The binder, a nanobody, covers a patch of the mitochondrial inner membrane protease ATP23 from Mucorineae where short strands carrying small and hydrophobic side chains lie among acidic helices and loops. The target sequence may represent just one domain.

Target: MTEQEKNEFKKKLDNELEEYQCKTCEVWKENLIKNSPPVRFMIDELRKINKEVTKDDFACVPCDATRAGGFSPEGIILCQNRLPTKGMQETTMVHEMVHLYDNTKFKVDWTDLKHQACSEQHQACVKRRAILSVEQNPNCHSKEEAERAVLSVFDSCFADTRPFDEIY

Starting nanobody: QVQLVESGGGLVRTGGSLRLSCAASGSISSVQFFKWYRQAPGLQREWIATILTKKLTLYASSVEGRFTGSRENEETVYLYLNNLEPEDTAVYYCEVRLRSGGQTYWGQGTQVTVSS

Folding the sequences together gives this model.
């Protein structure tokens, strides 16, 4: 097999894979919005704060990054090439909908490390950045005081419990 | 075969507004999204917006807040250009990406000229 033949074969497989990923992401998106209990729960919670969510709030696209999705105030990106199972797509959709909830209810400033830390799943890196941010507060007298302040709220912010805690 | 037609360009004064449109036609499989680009004389083509759904458009920082994308249906999108500056003078191009195999097509472009 020539190098040209190998390259054309790989391109055809890549195109077929991309089409499968796009179709699968769209099918799963519509099914999860209609039938998934955790997705339905988040849609209902968002409705209580006057934010209507439909299939148009999620876009299936090919992504260059390694993450499975992304959030912006404009809407939610689902990385079709990083979502190999319906379960992973369900989890990703719920995760990004929590960011949408926080952005809607609390007017999150995404440049504020404390606000970002409350919305993120991966706590270790953001905890360090949050501590550095609190150290700059004129009312903070030491690094240890900054660490204590951040840690005192960290689990409640990152447990993703705000929609559920307000019920309980 | 997919054909794209951009329209709505023209001459406008600084601070003015225009609406560009992009319509896809031909033997179209399902459209995934549209992109807008522009190219000023002597410069490289610059991405300015990606219109993903009726509710979701992504913007380059150079135009965010001034330009607004919208998607009328699967084959037609608009780009509203507000508070235009002379630096926005360019040929504006639309690109469509199809769901089948990631195929993309380009339009001929529409000229936008912003005078002082």
């Amino acid at each position: 097999m020539t190098e040209q033949e190998k390259n054309e074969f790989k391109k055809k497989l890549d195109n077929e894979l991309e089409e499968y990923q796009c179709k699968t992401c769209e099918v799963w998106k519509e099914n999860l919005i209609k039938n998934s209990p955790p997705v339905r729960f988040m849609i209902d919670e968002l409705r209580k704060i006057n934010k209507e969510v439909t299939k148009d709030d999620f876009a299936c696209v090919p992504c260059d990054a390694t993450r499975a999705g992304g959030f912006s105030p404009e809407g939610i990106i689902l990385c079709q090439n990083r979502l190999p199972t319906k379960g992973m797509q369900e989890t990703t959709m719920v995760h990004e909908m929590v960011h949408l909830y926080d952005n809607t209810k609390f007017k999150v400033d995404w440049t504020d490390l404390k606000h970002q830390a409350c919305s993120e799943q991966h706590q270790a890196c953001v905890k360090r950045r949050a501590i550095l941010s609190v150290e700059q507060n004129p009312n903070c007298h030491s690094k240890e005081e900054a660490e204590r302040a951040v840690l005192s709220v960290f689990d409640s912010c990152f447990a993703d419990t705000r929609p559920f805690d307000e019920i309980y | 075969q997919v054909q794209l037609v951009e329209s709505g360009g023209g001459l406008v004064r600084t601070g003015g507004s225009l609406r560009l449109s992009c319509a896809a036609s031909g033997s179209i499989s399902s459209v995934q999204f549209f992109k807008w680009y522009r190219q000023a004389p002597g410069l490289q083509r610059e991405w300015i917006a990606t219109i993903l759904t009726k509710k979701l458009t992504l913007y380059a920082s150079s135009v965010e807040g001034r330009f607004t994308g919208s998607r009328e249906n699967e084959e037609t999108v608009y780009l509203y250009l507000n508070n235009l500056e002379p630096e926005d003078t360019a040929v504006y191009y639309c690109e469509v990406r199809l769901r089948s195999g990631g195929q993309t097509y380009w339009g001929q472009g529409t000229q936008v000229t912003v005078s002082s």

Numbering is sequential along each chain, without an antibody scheme. All structures and outcomes here come from calculation, and none from measurement. Each candidate makes its swaps in the best design so far and is compared with it; swaps are dropped unless noted as kept.

## Candidate 1: F33H and S100G

The binder's Phe33, in CDR1, rests on the target's Val61, while Ser100 in CDR3 grazes its Glu19. Computed binding goes down. No reliable pose emerges; a more polar ring or a looser CDR3 could be responsible.

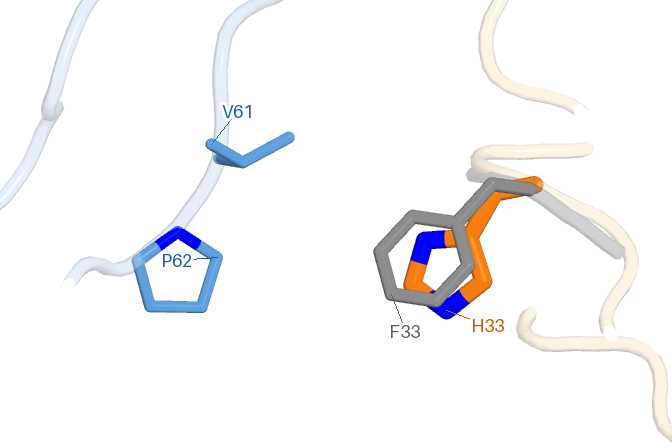
F33H beside Val61 and Pro62, with the old side chain gray, the new one orange and target residues blue. Only one of the repeated predictions is pictured each time, with dashes for its possible hydrogen bonds; only those that persist from model to model count as bonds in the text.

## Candidate 2: K55H

Lys55 in CDR2 lies against the target's Asp56 and Asp57, forming a salt bridge with Asp57 and a hydrogen bond to the Glu52 backbone. Predicted binding is weaker. Histidine still touches both aspartates and hydrogen-bonds to Asp57, but the salt bridge and backbone bond disappear. New contacts elsewhere, with the target's Ile167 and Tyr168, apparently cannot make up for losing a long, charged side chain.

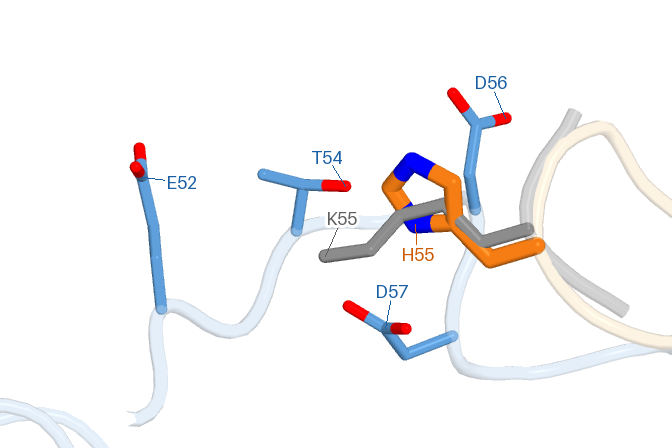
K55H with the target's Glu52, Asp56 and Asp57.

## Candidate 3: I28S and L56F

Ile28 in CDR1 has no lasting contact with the target, and Leu56 in CDR2 sits against the target's Glu74 and Gly75. The calculation favors this pair, and both swaps are kept. Ser28 also stays clear, while Phe56 adds the target's Ala59, Ile76 and Ile77 to leucine's contacts. Broader hydrophobic coverage is a plausible reason, although the swaps are not tested separately. The binder's framework Glu64 also ends up near the like-charged Glu74.

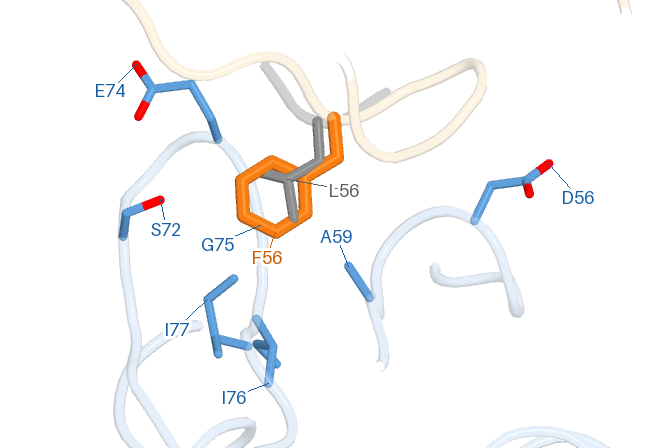
L56F among the target's Ala59, Glu74, Gly75, Ile76 and Ile77.

## Candidate 4: R99L

Arg99 in CDR3 leans on the target's Cys22 and forms a salt bridge with its Glu26. With leucine, computed binding goes down. The Cys22 contact survives but the salt bridge does not, suggesting that this part of the helix calls for charge as well as bulk.

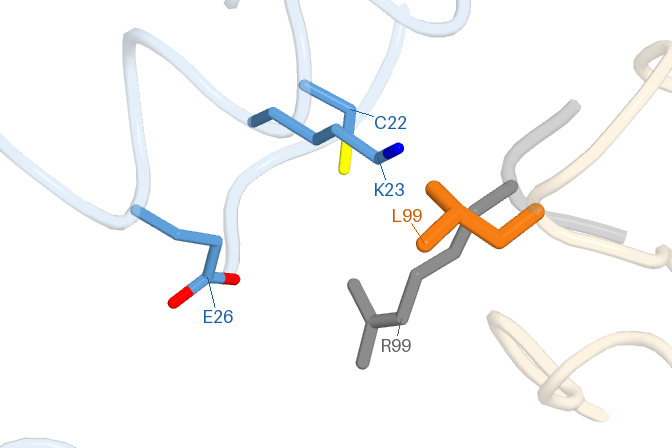
R99L near the target's Cys22 and Glu26.

## Candidate 5: L52V and F56S

Both positions are in CDR2: Leu52 touches the target's Ala59, and Phe56 covers Ala59 and the stretch from Glu74 to Ile77. Predicted binding is far weaker, with no dependable pose. Shrinking both side chains probably leaves the hydrophobic strands poorly covered, though their shares are unknown.

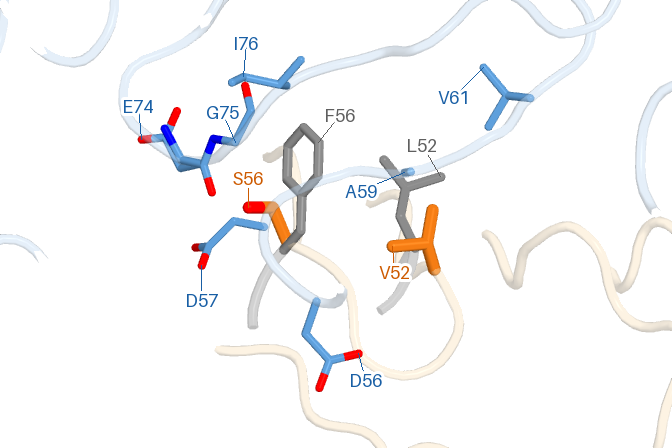
L52V and F56S laid onto the earlier pose, near the target's Ala59, Gly75 and Ile76.

## Candidate 6: T53W and F56Y

Thr53 in CDR2 hydrogen-bonds to the backbone of the target's Asp56 and nestles against Asp56 and Ala59, which the binder's Phe56 also touches. This combination is disfavored by the calculation. The binder docks differently: Trp53 meets the target's Glu74, Gly75 and Ile77, while Tyr56 touches Ile77 and hydrogen-bonds to Arg67. The larger side chains may not fit the original arrangement.

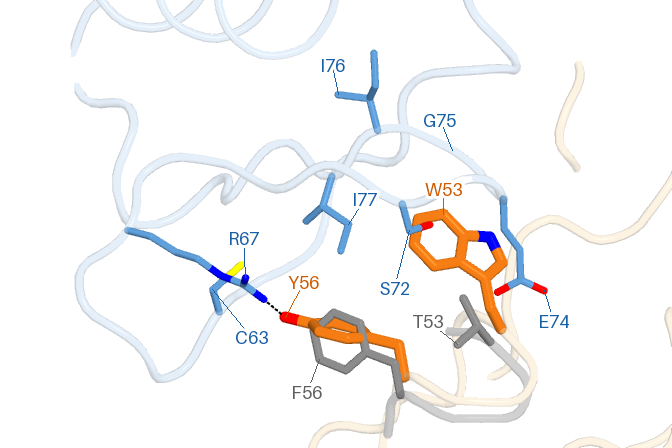
T53W and F56Y, with the old binder laid onto the new pose, near the target's Arg67, Glu74 and Ile77.

## Candidate 7: R97T

Arg97 in CDR3 makes a salt bridge with the target's Glu18. Computed binding goes down sharply. Threonine holds no stable contact with the target, presumably because it has neither the reach nor the charge to engage that glutamate.

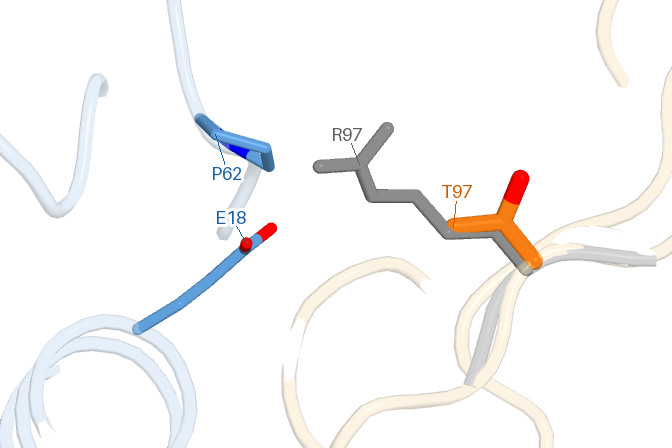
R97T with the target's Glu18 and Pro62.

## Candidate 8: K55R and T57N

The binder's Lys55 touches the target's Asp56 and pairs with Asp57; Thr57, also in CDR2, only brushes the target's Glu74. The calculation strongly disfavors the pair and settles on no trustworthy pose. Arginine keeps the positive charge, so its bulkier tip may fit poorly, or Asn57 may disturb the loop.

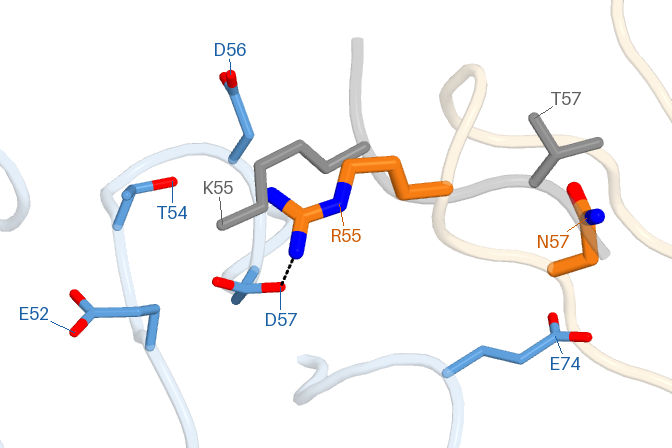
K55R and T57N near the target's Asp56, Asp57 and Glu74.

## Candidate 9: R97K

This swap returns to the binder's Arg97 and its salt bridge with the target's Glu18. Predicted binding is stronger, and Lys97 is carried forward. Lysine forms the same bridge, so the contacts do not explain the gain. Taken with the threonine result, it suggests that the position needs a long, positive side chain.

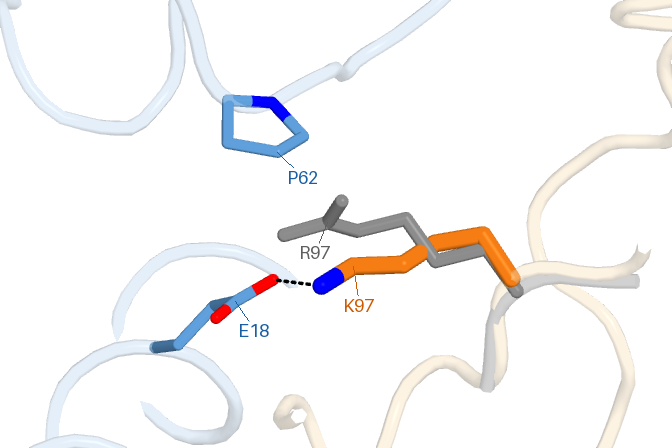
R97K with the target's Glu18 and Pro62.

## Candidate 10: L52M and F56Y

The binder's Leu52 and Phe56 both rest on the target's Ala59, with the ring extending to Glu74 through Ile77. Computed binding goes down steeply, and the binder cannot be placed with confidence. Either flexible methionine or the added hydroxyl might upset the close fit.

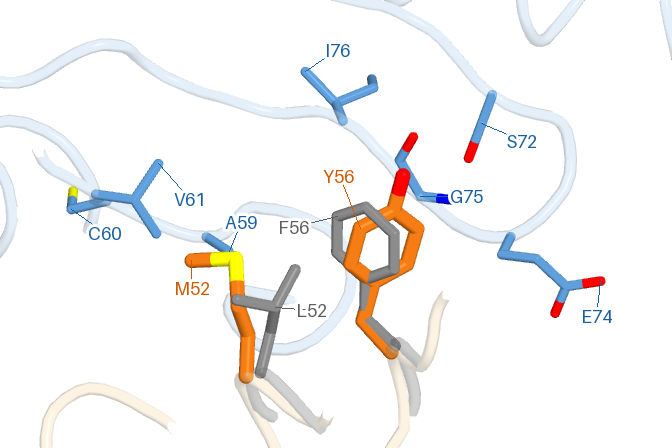
L52M and F56Y laid onto the earlier pose, near the target's Ala59, Gly75 and Ile76.

## Candidate 11: F56Y

Here the only change is to the binder's Phe56, which spans the target's Ala59 and Glu74 through Ile77. Predicted binding is much weaker, and the pose is unreliable. A single hydroxyl is thus enough for a large loss, perhaps because it crowds the site or is buried without a partner.

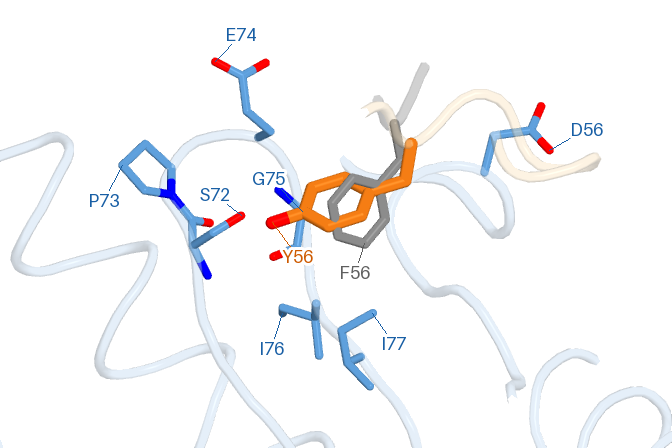
F56Y laid onto the earlier pose, near the target's Glu74, Gly75, Ile76 and Ile77.

## Candidate 12: F56L and T57D

The binder's Phe56 lies across the target's strands, and neighboring Thr57 skims the target's Glu74. This candidate is heavily disfavored by the calculation, which yields no credible pose. Leucine probably covers less surface, and aspartate may be repelled by Glu74; the two effects cannot be separated.

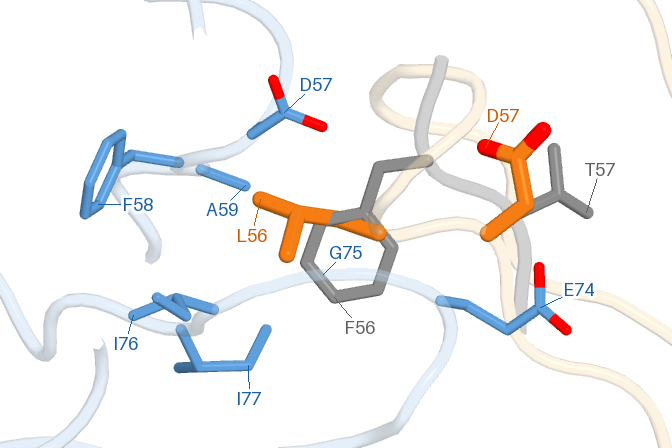
F56L and T57D laid onto the earlier pose, near the target's Ala59, Glu74 and Ile77.

## Candidate 13: L52W

The binder's Leu52 sits on the target's Ala59. With tryptophan, computed binding goes down by a wide margin and the docking becomes uncertain. The double ring is likely too large for the space above the strand.

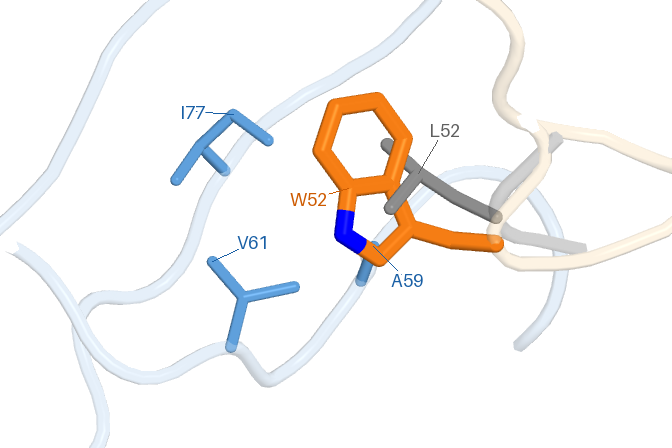
L52W laid onto the earlier pose, with the target's Ala59, Val61 and Ile77.

## Candidate 14: L52F

A smaller aromatic now replaces the binder's Leu52 over the target's Ala59. Predicted binding is far weaker, again without a firm pose. As with tryptophan, hydrophobicity is not enough, and the site seems to depend on leucine's size and shape.

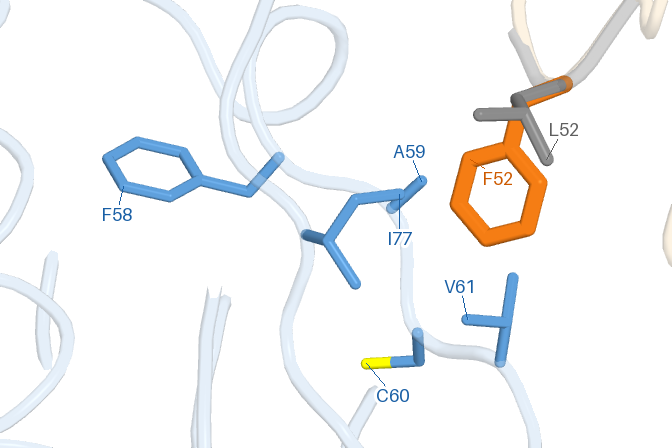
L52F laid onto the earlier pose, with the target's Ala59, Val61 and Ile77.

## Candidate 15: F56N

Asparagine replaces the binder's Phe56, the ring on the target's Ala59 and Glu74 through Ile77. The calculation disfavors it strongly, and no convincing pose results. A short, polar amide is probably a poor cover for this largely nonpolar surface.

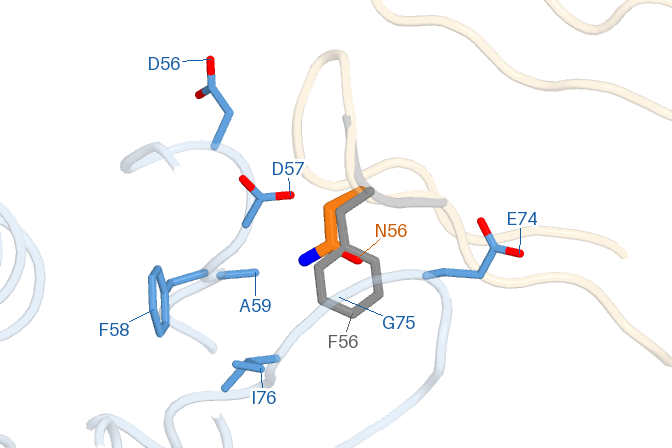
F56N laid onto the earlier pose, near the target's Ala59, Gly75 and Ile76.

## Candidate 16: F56L and S100H

The binder's Phe56 reaches across both target strands, while Ser100 lightly touches the target's Asn15 and Glu19. Computed binding goes down a long way. His100 gains a hydrogen bond to Glu19, but Leu56 retains only Glu74 and Gly75. Lost contact with the target's Ala59, Ile76 and Ile77 is a likely cause, though histidine may contribute.

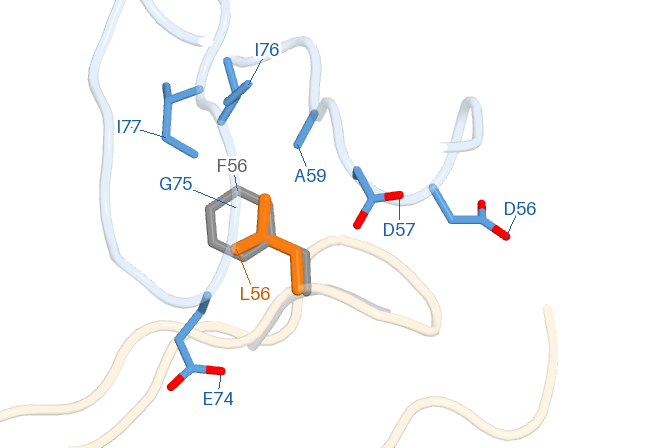
F56L with the target's Ala59, Glu74, Gly75, Ile76 and Ile77.

## Candidate 17: T53S

The binder's Thr53 hydrogen-bonds to the backbone of the target's Asp56 and fits against Asp56 and Ala59. Predicted binding is much weaker with serine. The hydrogen bond remains, but the packing is gone. The binder's Lys55 also loses its bond to the target's Glu52 backbone and its packing against Asp56 and Asp57, so threonine's methyl group may help seat the whole loop.

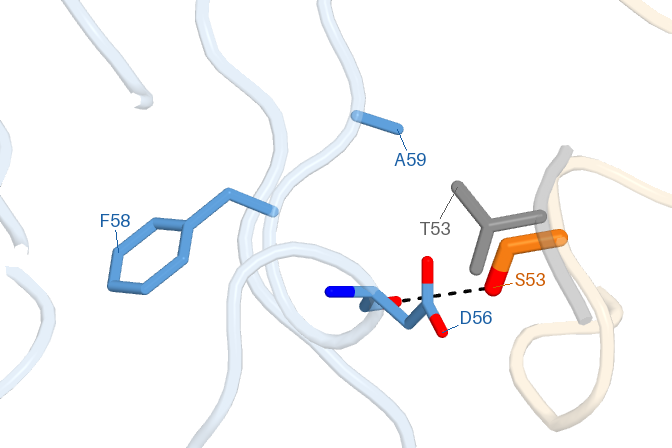
T53S with the target's Asp56, Phe58 and Ala59.

## Candidate 18: G102S

Gly102 in CDR3 hydrogen-bonds through its backbone to the target's Asn15. Serine is disfavored by the calculation. It makes only glancing contact with Asn15 and Glu18, and the hydrogen bond is lost, although the binder's Ser100 now presses against the target's Glu19. Glycine may allow a backbone shape that suits this bond.

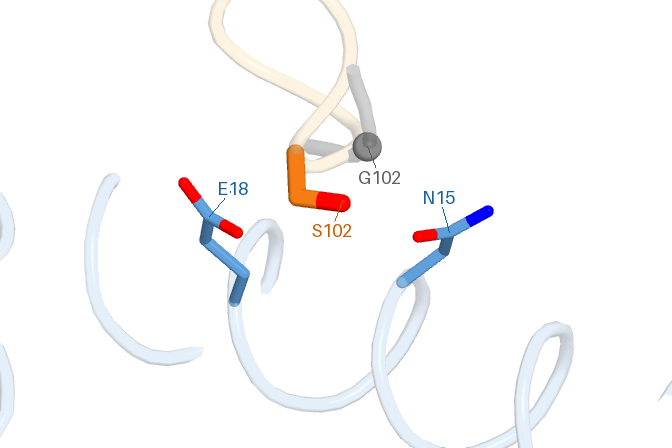
G102S with the target's Asn15 and Glu18.

## What the target wants

The best design overall is candidate 9, which carries I28S, L56F and R97K. Its predicted binding is far stronger than that of the starting nanobody, and its interface is modelled with confidence.

Final nanobody: QVQLVESGGGLVRTGGSLRLSCAASGSSSSVQFFKWYRQAPGLQREWIATILTKKFTLYASSVEGRFTGSRENEETVYLYLNNLEPEDTAVYYCEVKLRSGGQTYWGQGTQVTVSS

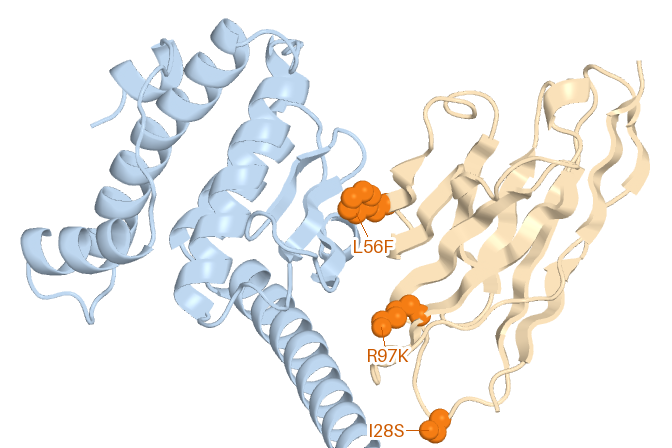
The final complex, with the target pale blue, the binder pale orange and side chains that differ from the start as orange spheres.

Over the target's strands, the predictions favor a closely fitted CDR2: Leu52 on Ala59, Thr53 combining packing with a bond to the target's Asp56 backbone, and Phe56 spanning Ala59 and Glu74 through Ile77. In CDR1, Phe33 rests on the target's Val61, and Gln32, never varied, hydrogen-bonds to its Cys60 backbone and Gln80.

Around this core, the predictions favor long, positive side chains facing the target's acids: Lys55 at Asp57, Lys97 at Glu18 and Arg99 at Glu26. Glycine is preferred to serine at binder position 102, where the backbone bonds to the target's Asn15.

The calculations argue against aromatic rings at binder position 52, tyrosine or a small polar residue at 56, trimming Thr53 to serine, and giving up any of the salt bridges, even where new contacts appear elsewhere.